Target, a bacterial GIY-YIG domain-containing protein (possibly one domain of it): MKRRSDRNYVLYSVTCSDTGDFYIGLTVATGRAFLRSVKVRWQKHVSRAYRENKAWAFCDFLRNNADADFRYEVIEVIRGRKNAYQRERELIAEFEPTLNTF

Starting design, a 93-residue minibinder: MRRLRVRYRRPDGILVRATFSGGLILIETDDPRERYDAADRLSMGVRPLGRRIKDGRAKYLFSFNRSREDVERFIRRFAERYNLTLLSVEELQ

Backbone model:
């Protein structure tokens, strides 16, 4: 069993195709099911936003786009937590994803 | 994979920017009248993810999980397809 610092991390994007709004995030890989890991992480993020009332604009966005086509992409698989977080920060700075700024 | 920012100019002077990083391509321009939706036809590895038009600016996001050579081919073919002058290719750090 690998510790989190030794595991593979999945750098991913989620895009609302109708609006072009997108999110870049990072999650721990579960075996080889990388896209499943992304979907699970996204659902947790969404559920948390609704429960904790931390991201009013984000929750409004999700409610206004509940029937939208959301596309999930595995961008990169990165070994090591430090490397993965650094890469996530780089991508967010370069792309300025609209859903990360809520 | 290497990270690139490419700048183009249209014949009318409008700038178009393409950013390649992490298997994603972001196309940005200050003129939403030009449609870059068909950029997915320039490479078999490019998939459209979304398009956003706001405040007179347009953004087009694509998935691109191909080699450096495919990226370089896209850069040239995109310019040719949309009649753009390539101004620069910059590696991001």
């Amino acid at each position: 069993m690998k510790r989190r610092s030794d595991r593979n991390y999945v750098l991913y994007s989620v895009t609302c195709s109708d609006t072009g709004d997108f999110y870049i995030g990072l999650t721990v890989a579960t075996g080889r099911a990388f896209l499943r890991s992304v979907k699970v992480r996204w659902q947790k993020h969404v559920s948390r936003a609704y429960r904790e009332n931390k991201a009013w604009a984000f929750c409004d966005f999700l409610r206004n786009n509940a029937d939208a086509d959301f596309r999930y992409e595995v961008i990169e698989v990165i070994r090591g937590r430090k490397n993965a977080y650094q890469r996530e920060r780089e991508l967010i700075a370069e792309f300025e994803p609209t859903l990360n700024t809520f | 994979m290497r990270r690139l920012r490419v700048r183009y100019r249209r014949p009318d002077g409008i700038l178009v920017r393409a950013t390649f990083s992490g298997g994603l391509i972001l196309i940005e321009t200050d003129d939403p009248r030009e449609r870059y939706d068909a950029a997915d036809r320039l490479s078999m590895g490019v998939r459209p993810l979304g398009r956003r038009i706001k405040d007179g600016r347009a953004k087009y996001l694509f998935s691109f999980n191909r080699s450096r050579e495919d990226v370089e081919r896209f850069i040239r073919r995109f310019a040719e397809r949309y009649n753009l002058t390539l101004l620069s290719v910059e590696e991001l750090q």

The site on the target comprised a helical face (Arg87, Glu90, Leu91, Glu94, Phe95), neighbouring strands that included Thr15, Gly20 to Phe22 and Arg71 to Glu76, and loop residues such as Glu96 and Thr98. The starting design had no reliable modelled position on the target. All structures and binding changes here were computed, and none was checked by experiment.

## Mutant 1

With Arg3Lys, predicted binding deteriorated relative to the starting design. The substitution exchanged one long, positive side chain for another in the binder's first strand. Neither version docked convincingly, so contacts could not explain the difference.

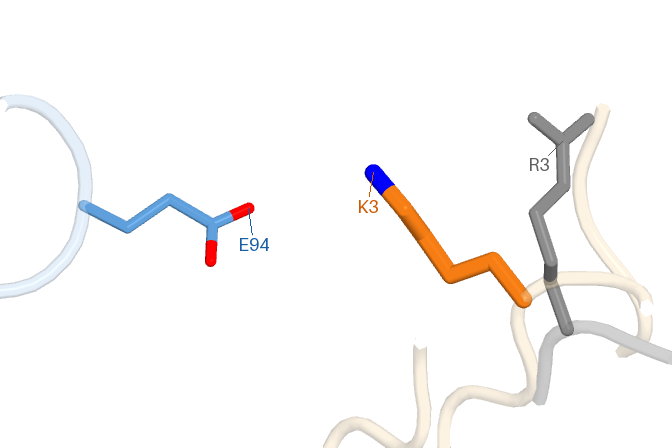
Arg3Lys near the target's Glu94, with the old binder laid onto the new pose, the old side chain in gray, the new one in orange and target residues in blue. These views use one predicted model apiece and draw its polar contacts as dashes; the description keeps to bonds found in a majority of the models.

## Mutant 2

In comparison to the starting design, the binder carrying Pro48Ala showed a predicted loss of affinity. Alanine removed proline's backbone constraint from the fourth strand, but the placement remained uncertain and offered no explanation.

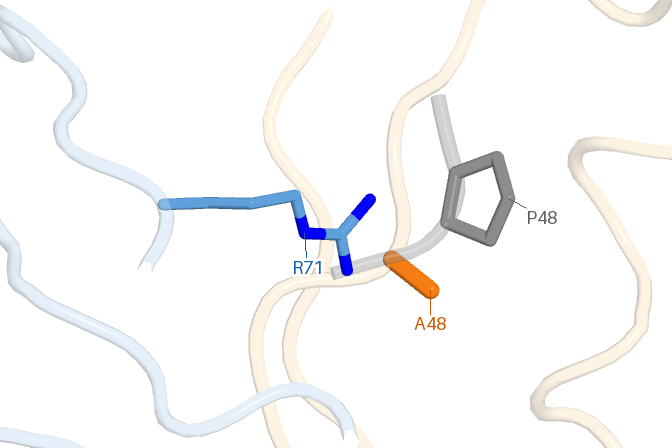
Pro48Ala with the target's Arg71.

## Mutant 3

Ser21Trp, Gly23Arg and Leu26Met together tightened the binder's predicted hold, and this mutant became the best design so far. A well-defined pose appeared. In the second strand, Trp21 lay against the target's Arg87, Glu90, Leu91, Glu94 and Phe95. Met26, in the third strand, also met Phe95, while Arg23 in the intervening loop grazed the target's Val74 and Ile75. A broad indole ring could cover much more of this helix than serine, although the combined change did not single out any substitution.

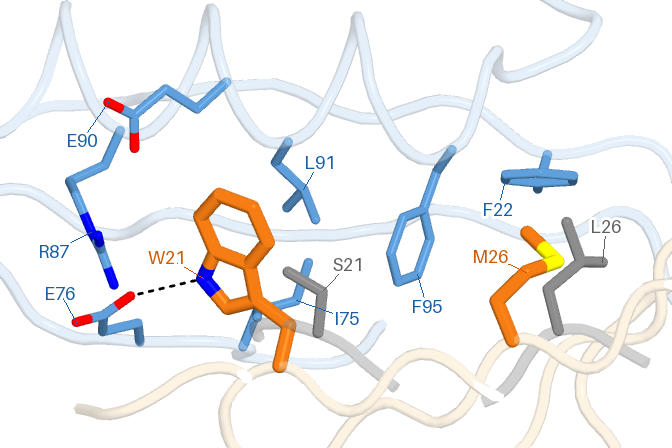
Ser21Trp and Leu26Met with the target's Phe22, Ile75, Glu76, Arg87, Glu90, Leu91 and Phe95.

## Mutant 4

For Trp21Arg, modelled binding weakened relative to the best design so far. The packing across the target's helix went, and with it any dependable pose. Arginine might have paired with the glutamates there, but the patch around Leu91 and Phe95 apparently needed a broad, largely nonpolar surface.

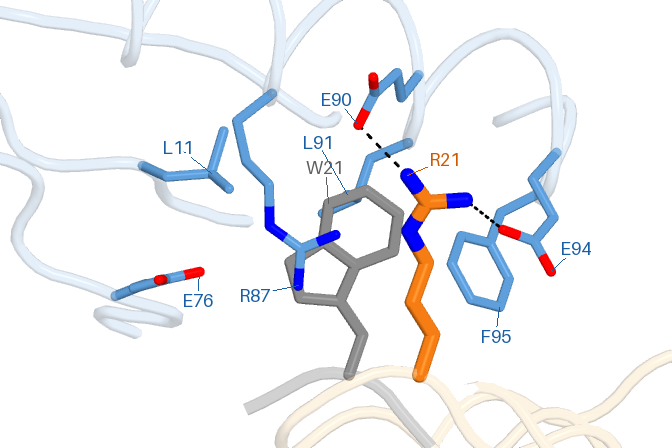
Trp21Arg with the target's Leu11, Glu76, Arg87, Glu90, Leu91, Glu94 and Phe95.

## Mutant 5

The binder carrying Met26Asn lost predicted affinity compared with the best design so far. Methionine had rested on the target's Phe95, whereas the mutant could not be placed with confidence. A short, polar amide was probably a poor partner for that aromatic ring.

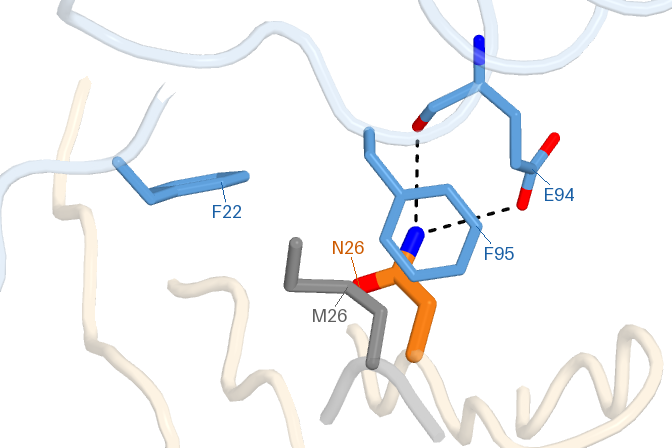
Met26Asn with the target's Phe22, Glu94 and Phe95.

## Mutant 6

Combining Leu24Ala, Leu49Lys and Gly50Met loosened the computed hold. Leu24, in the third strand, had packed against the target's Ile75 and Phe95. In the fourth strand, Leu49 had leaned on the target's Glu73, and Gly50 had brushed its Thr15 and Gly20. No clear pose survived. Losing the leucines' nonpolar surface or crowding the glycine's position could each have been responsible.

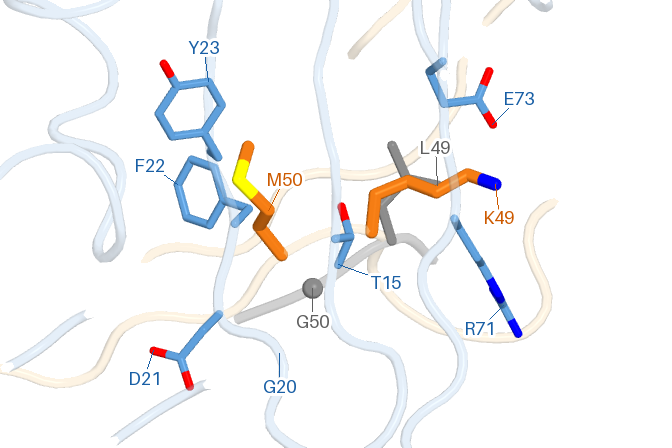
Leu49Lys and Gly50Met, laid onto the earlier design's pose, with target residues including Thr15, Gly20, Phe22, Arg71 and Glu73.

## Mutant 7

With Leu24His, Leu42Glu and Arg51Met, predicted binding deteriorated sharply relative to the best design so far, and the docking became uncertain. Histidine brought polarity to the position facing the target's Ile75 and Phe95. Leu42, in the binder's first helix, had made no lasting target contact, so a charge there might have disturbed the fold instead. Arg51 had bonded to the target's Gly20 through its backbone, which methionine could in principle also do. The effects could not be separated.

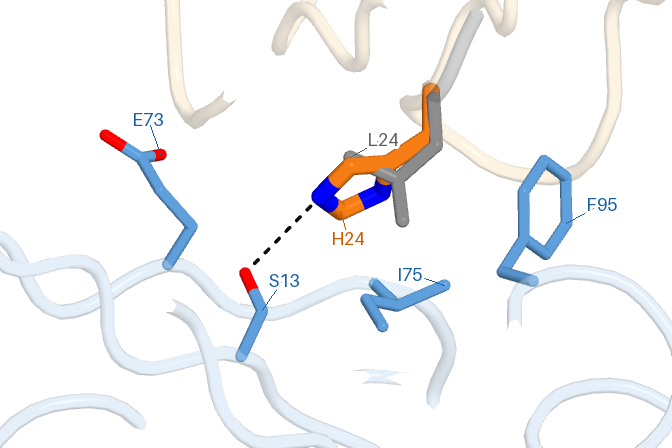
Leu24His with the target's Ser13, Glu73, Ile75 and Phe95.

## Mutant 8

In comparison to the best design so far, the binder carrying Arg3His showed a large predicted gain in affinity, and it was carried forward. Arginine had only skimmed the target's like-charged Arg87, whereas histidine packed against Glu94 and hydrogen-bonded to it. A compact, mostly neutral ring plausibly suited this spot better than either arginine or lysine.

Elsewhere, the binder's Glu28 no longer sat near Glu94, relieving a likely repulsion. Its Leu49 gained packing on the target's Arg71, and its Arg52 on Gly20 and Asp21, although its Lys59 lost a salt bridge to Glu96.

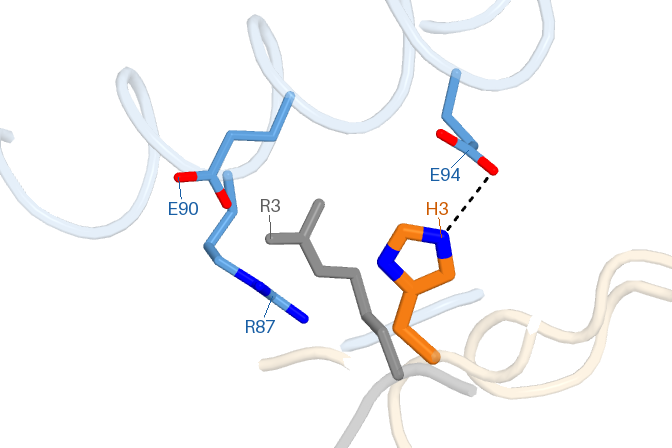
Arg3His with the target's Arg87, Glu90 and Glu94.

## Mutant 9

Lys59Arg and Asn83Asp together made the predicted hold tighter, and both were kept. In the fifth strand, Arg59 did what lysine had done, lying on the target's Phe22 and hydrogen-bonding to the backbone of Phe95 and Glu96. Loop position 83 had no stable target contact in either form.

The differences lay elsewhere. The binder's Arg23 gained a backbone hydrogen bond with the target's Ile75, and its Arg47 bonded to the backbone of Tyr72 and left the like-charged Arg71, while Leu49 and Arg52 gave up some packing. Neither substitution could be credited alone.

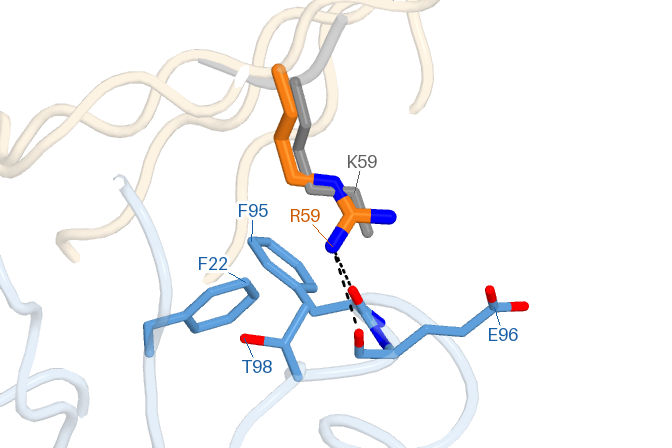
Lys59Arg with the target's Phe22, Phe95, Glu96 and Thr98.

## Mutant 10

For Arg23Tyr, computed binding declined relative to the best design so far. Tyrosine kept the backbone hydrogen bond with the target's Ile75 but lost arginine's packing against Glu73. New contacts from the binder's Met1 to the target's Glu76 and Arg87 did not compensate. A flexible, positive side chain seemed the better neighbour for Glu73.

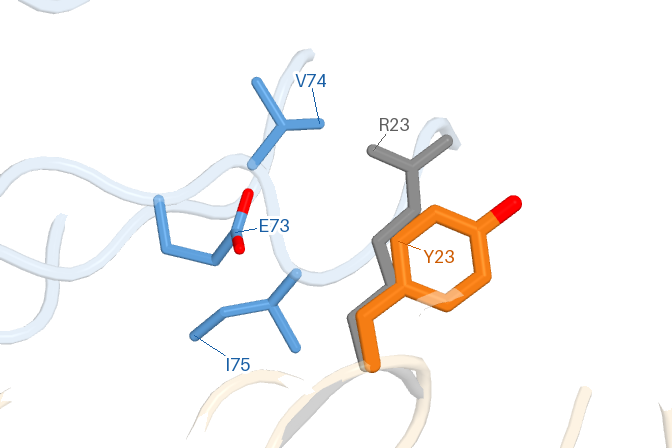
Arg23Tyr with the target's Glu73, Val74 and Ile75.

## Mutant 11

The binder carrying Arg52Leu and Leu61Ala showed a large loss of predicted affinity. Arg52, in the fourth strand, had formed a salt bridge with the target's Asp21 and packed against Gly20 and Thr98; leucine kept only a faint touch on Thr98. In the fifth strand, alanine no longer reached the target's Phe22 and Phe95 as Leu61 had. The binder's Arg59 also lost its bond to the Glu96 backbone. Both the missing charge pair and the missing nonpolar packing probably mattered, in unknown proportions.

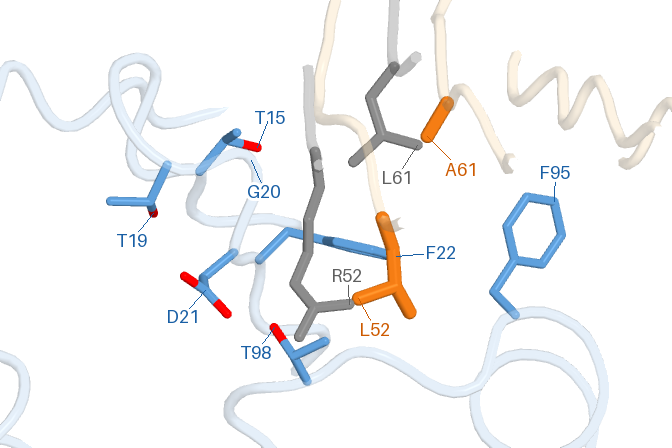
Arg52Leu and Leu61Ala with target residues including Gly20, Asp21, Phe22, Phe95 and Thr98.

## Mutant 12

Tyr8Phe left the modelled hold about the same and was not kept. This first-strand residue made no persistent contact with the target, with or without its hydroxyl group.

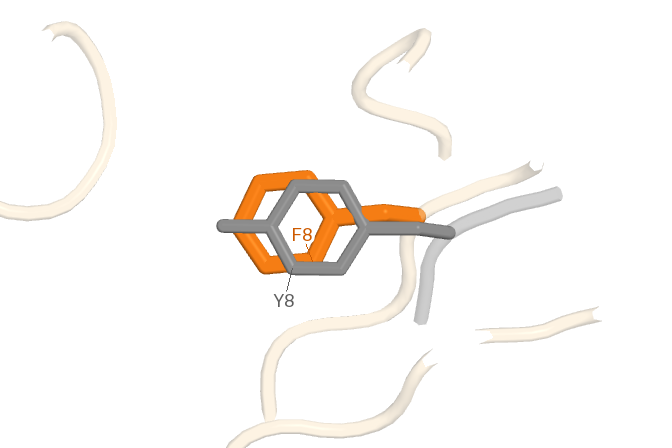
Tyr8Phe, with no target residue close enough to be drawn.

## Mutant 13

With Pro48Leu, Arg51Phe and Leu61Val, predicted binding stayed roughly level with the best design so far, which remained in place. Leu48 lost proline's backbone hydrogen bond to the target's Arg71 and only grazed Thr15. Phe51 preserved the backbone bond with the target's Gly20 and added packing on Thr19 and Gly20. Val61 still reached the target's Phe22 and Phe95, as alanine had not.

The binder's Met1, Leu24 and Leu49 picked up contacts, but its His3 lost the target's Glu94 and its own Thr19 left Phe95. Gains and losses may have cancelled.

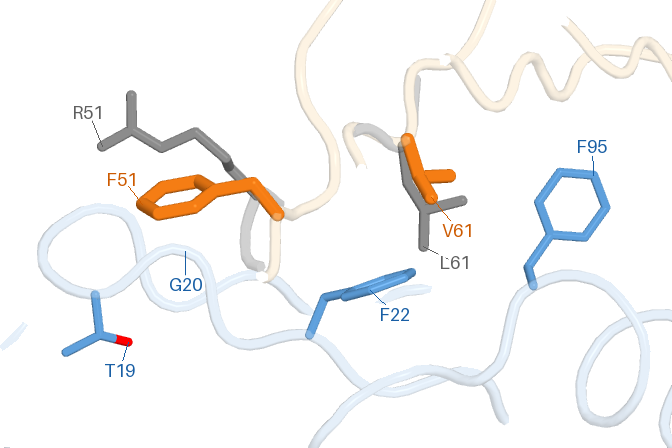
Leu61Val and Arg51Phe, with the old binder laid onto the new pose, beside the target's Thr19, Gly20, Phe22 and Phe95.

## Mutant 14

Compared with the best design so far, the binder carrying Arg47Gln and Gly50Pro lost a great deal of predicted affinity. Arg47 had made a salt bridge with the target's Glu73 and a hydrogen bond to the Tyr72 backbone; neutral glutamine merely brushed Arg71. Pro50 packed on the target's Thr19 and Gly20, where glycine had made only light contact, but its rigid ring may have distorted the fourth strand.

The binder's Arg23 and Pro48 lost their backbone bonds to the target, and His3 its packing on Glu94. New salt bridges from the binder's Lys54 and Arg59 to the target's Glu96 did not offset these losses.

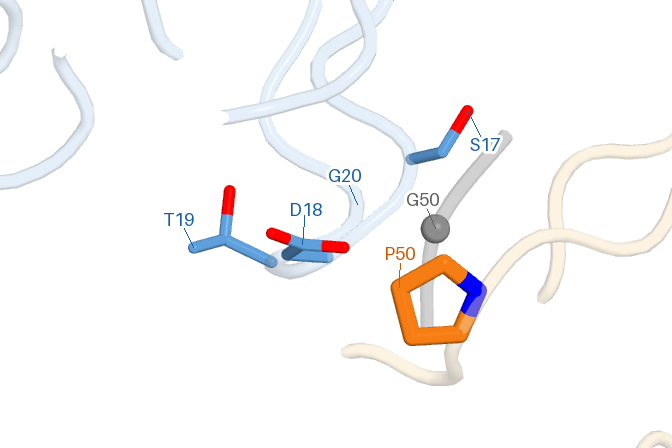
Gly50Pro, with the old binder laid onto the new pose, beside the target's Ser17, Asp18, Thr19 and Gly20.

## Mutant 15

Leu49Ile loosened the predicted hold. Leucine had packed on the target's Thr15, while isoleucine lay against Glu73 and made a backbone hydrogen bond to Ser17. The binder's Arg23 and Arg47 lost their bonds to the target's Ile75 and Tyr72, and Arg47 came near the positive Arg71. Branching closer to the backbone may have shifted how this strand sat.

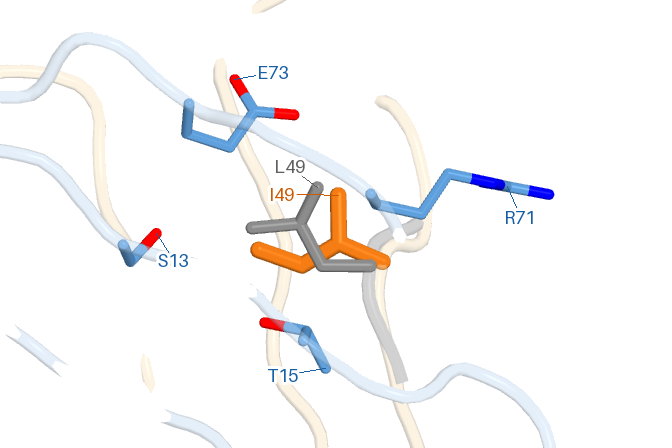
Leu49Ile with the target's Ser13, Thr15, Arg71 and Glu73.

## Mutant 16

With Trp21Gly, Gly22Glu and Met26Leu, modelled binding fell far below that of the best design so far, and no trustworthy pose remained. Glycine removed the ring that had covered the target's helix and hydrogen-bonded to Glu76. Glu22 put a negative charge in a loop that had skimmed the target's Ile75, and Leu26 replaced the methionine on Phe95. Given the result for Trp21Arg, losing tryptophan was a likely cause, though not an isolated one.

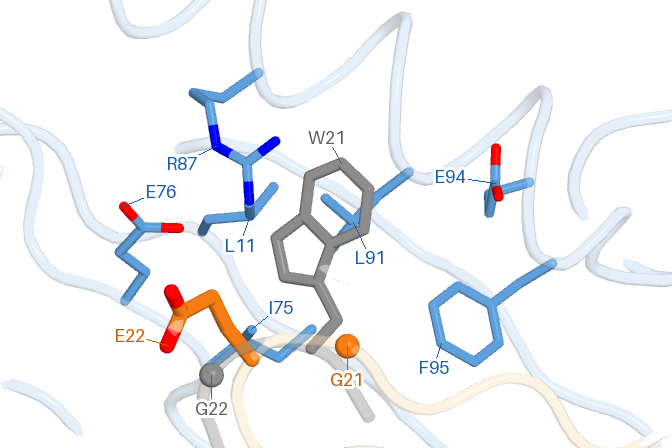
Trp21Gly and Gly22Glu with target residues including Ile75, Glu76, Arg87, Leu91, Glu94 and Phe95.

## Mutant 17

The binder carrying Arg2Glu, Leu24Lys and Arg59Tyr showed a steep predicted loss of affinity and no longer docked reliably. Reversing the charge at loop position 2 could have eased repulsion from the target's Arg87. However, Lys24 placed a charge where leucine had met the target's Ile75 and Phe95, and Tyr59 displaced the arginine that had lain on Phe22 and bonded to the Phe95 and Glu96 backbone. Either could have outweighed that relief.

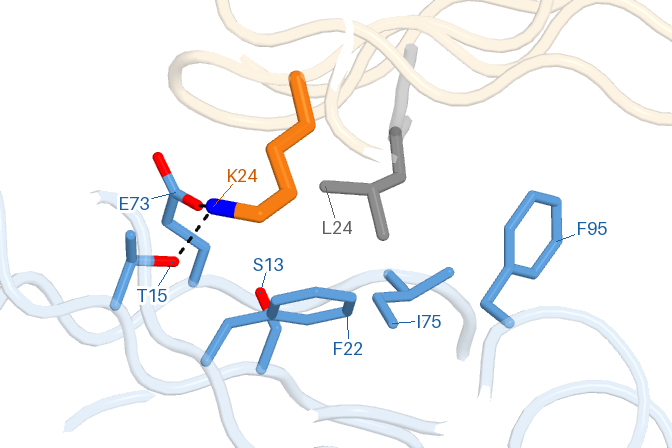
Leu24Lys with the target's Ser13, Thr15, Phe22, Glu73, Ile75 and Phe95.

## Mutant 18

Phe20Ile tightened the computed hold and was kept. Neither residue at this second-strand position had a steady target contact. The binder's Met1 gained packing on the target's Glu76, and Leu49 on Glu73, while Leu24 left Ile75, and Arg23 and Arg47 lost their bonds to the target's backbone. These contacts did not clearly explain the gain, which may have arisen indirectly next to Trp21.

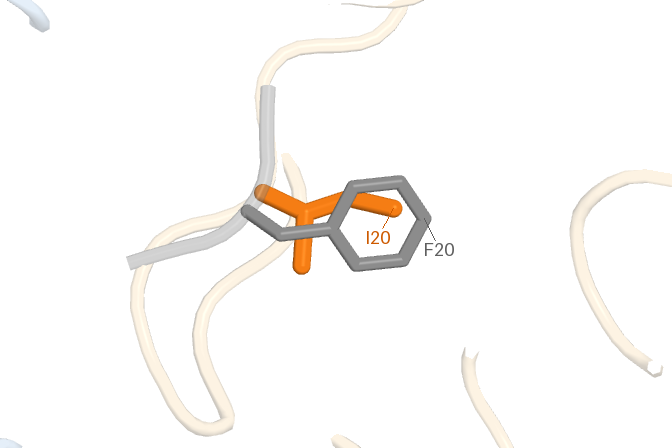
Phe20Ile, with no target residue close enough to be drawn.

## Final design

Mutant 18 was the best overall, with a confidently modelled interface and far better predicted binding than the start. It carried Arg3His, Phe20Ile, Ser21Trp, Gly23Arg, Leu26Met, Lys59Arg and Asn83Asp.

Final sequence: MRHLRVRYRRPDGILVRATIWGRLIMIETDDPRERYDAADRLSMGVRPLGRRIKDGRARYLFSFNRSREDVERFIRRFAERYDLTLLSVEELQ

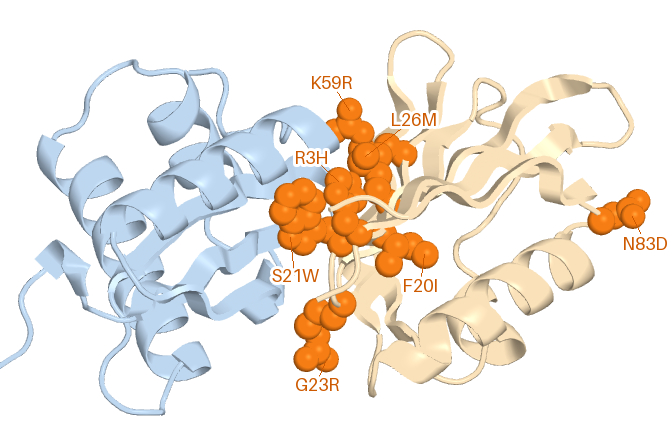
The whole final complex, with the target in pale blue, the binder in pale orange and side chains that differ from the start as orange spheres.

The predictions favored nonpolar cover around the target's Phe95, supplied by the binder's Trp21, Leu24, Met26 and Leu61, with Trp21 spanning the helical face. Around that core, they favored partners for the target's acidic residues: His3 and Arg5 for Glu94, Arg23, Arg47 and Ser63 for Glu73, and Arg52 for Asp21. The binder's Arg59 tied down the backbone at the end of the target's helix, while the fourth strand contributed Leu49 packing and backbone bonds from positions 48 and 51.

The clearest things to avoid, from single substitutions, were arginine at binder position 21, asparagine at 26, tyrosine at 23, isoleucine at 49 and a long, positive side chain at 3. Combined mutants argued more tentatively against shrinking or polarizing Leu24, trimming Leu61 to alanine, replacing Gly50, or removing the positive charge at 47, 52 or 59.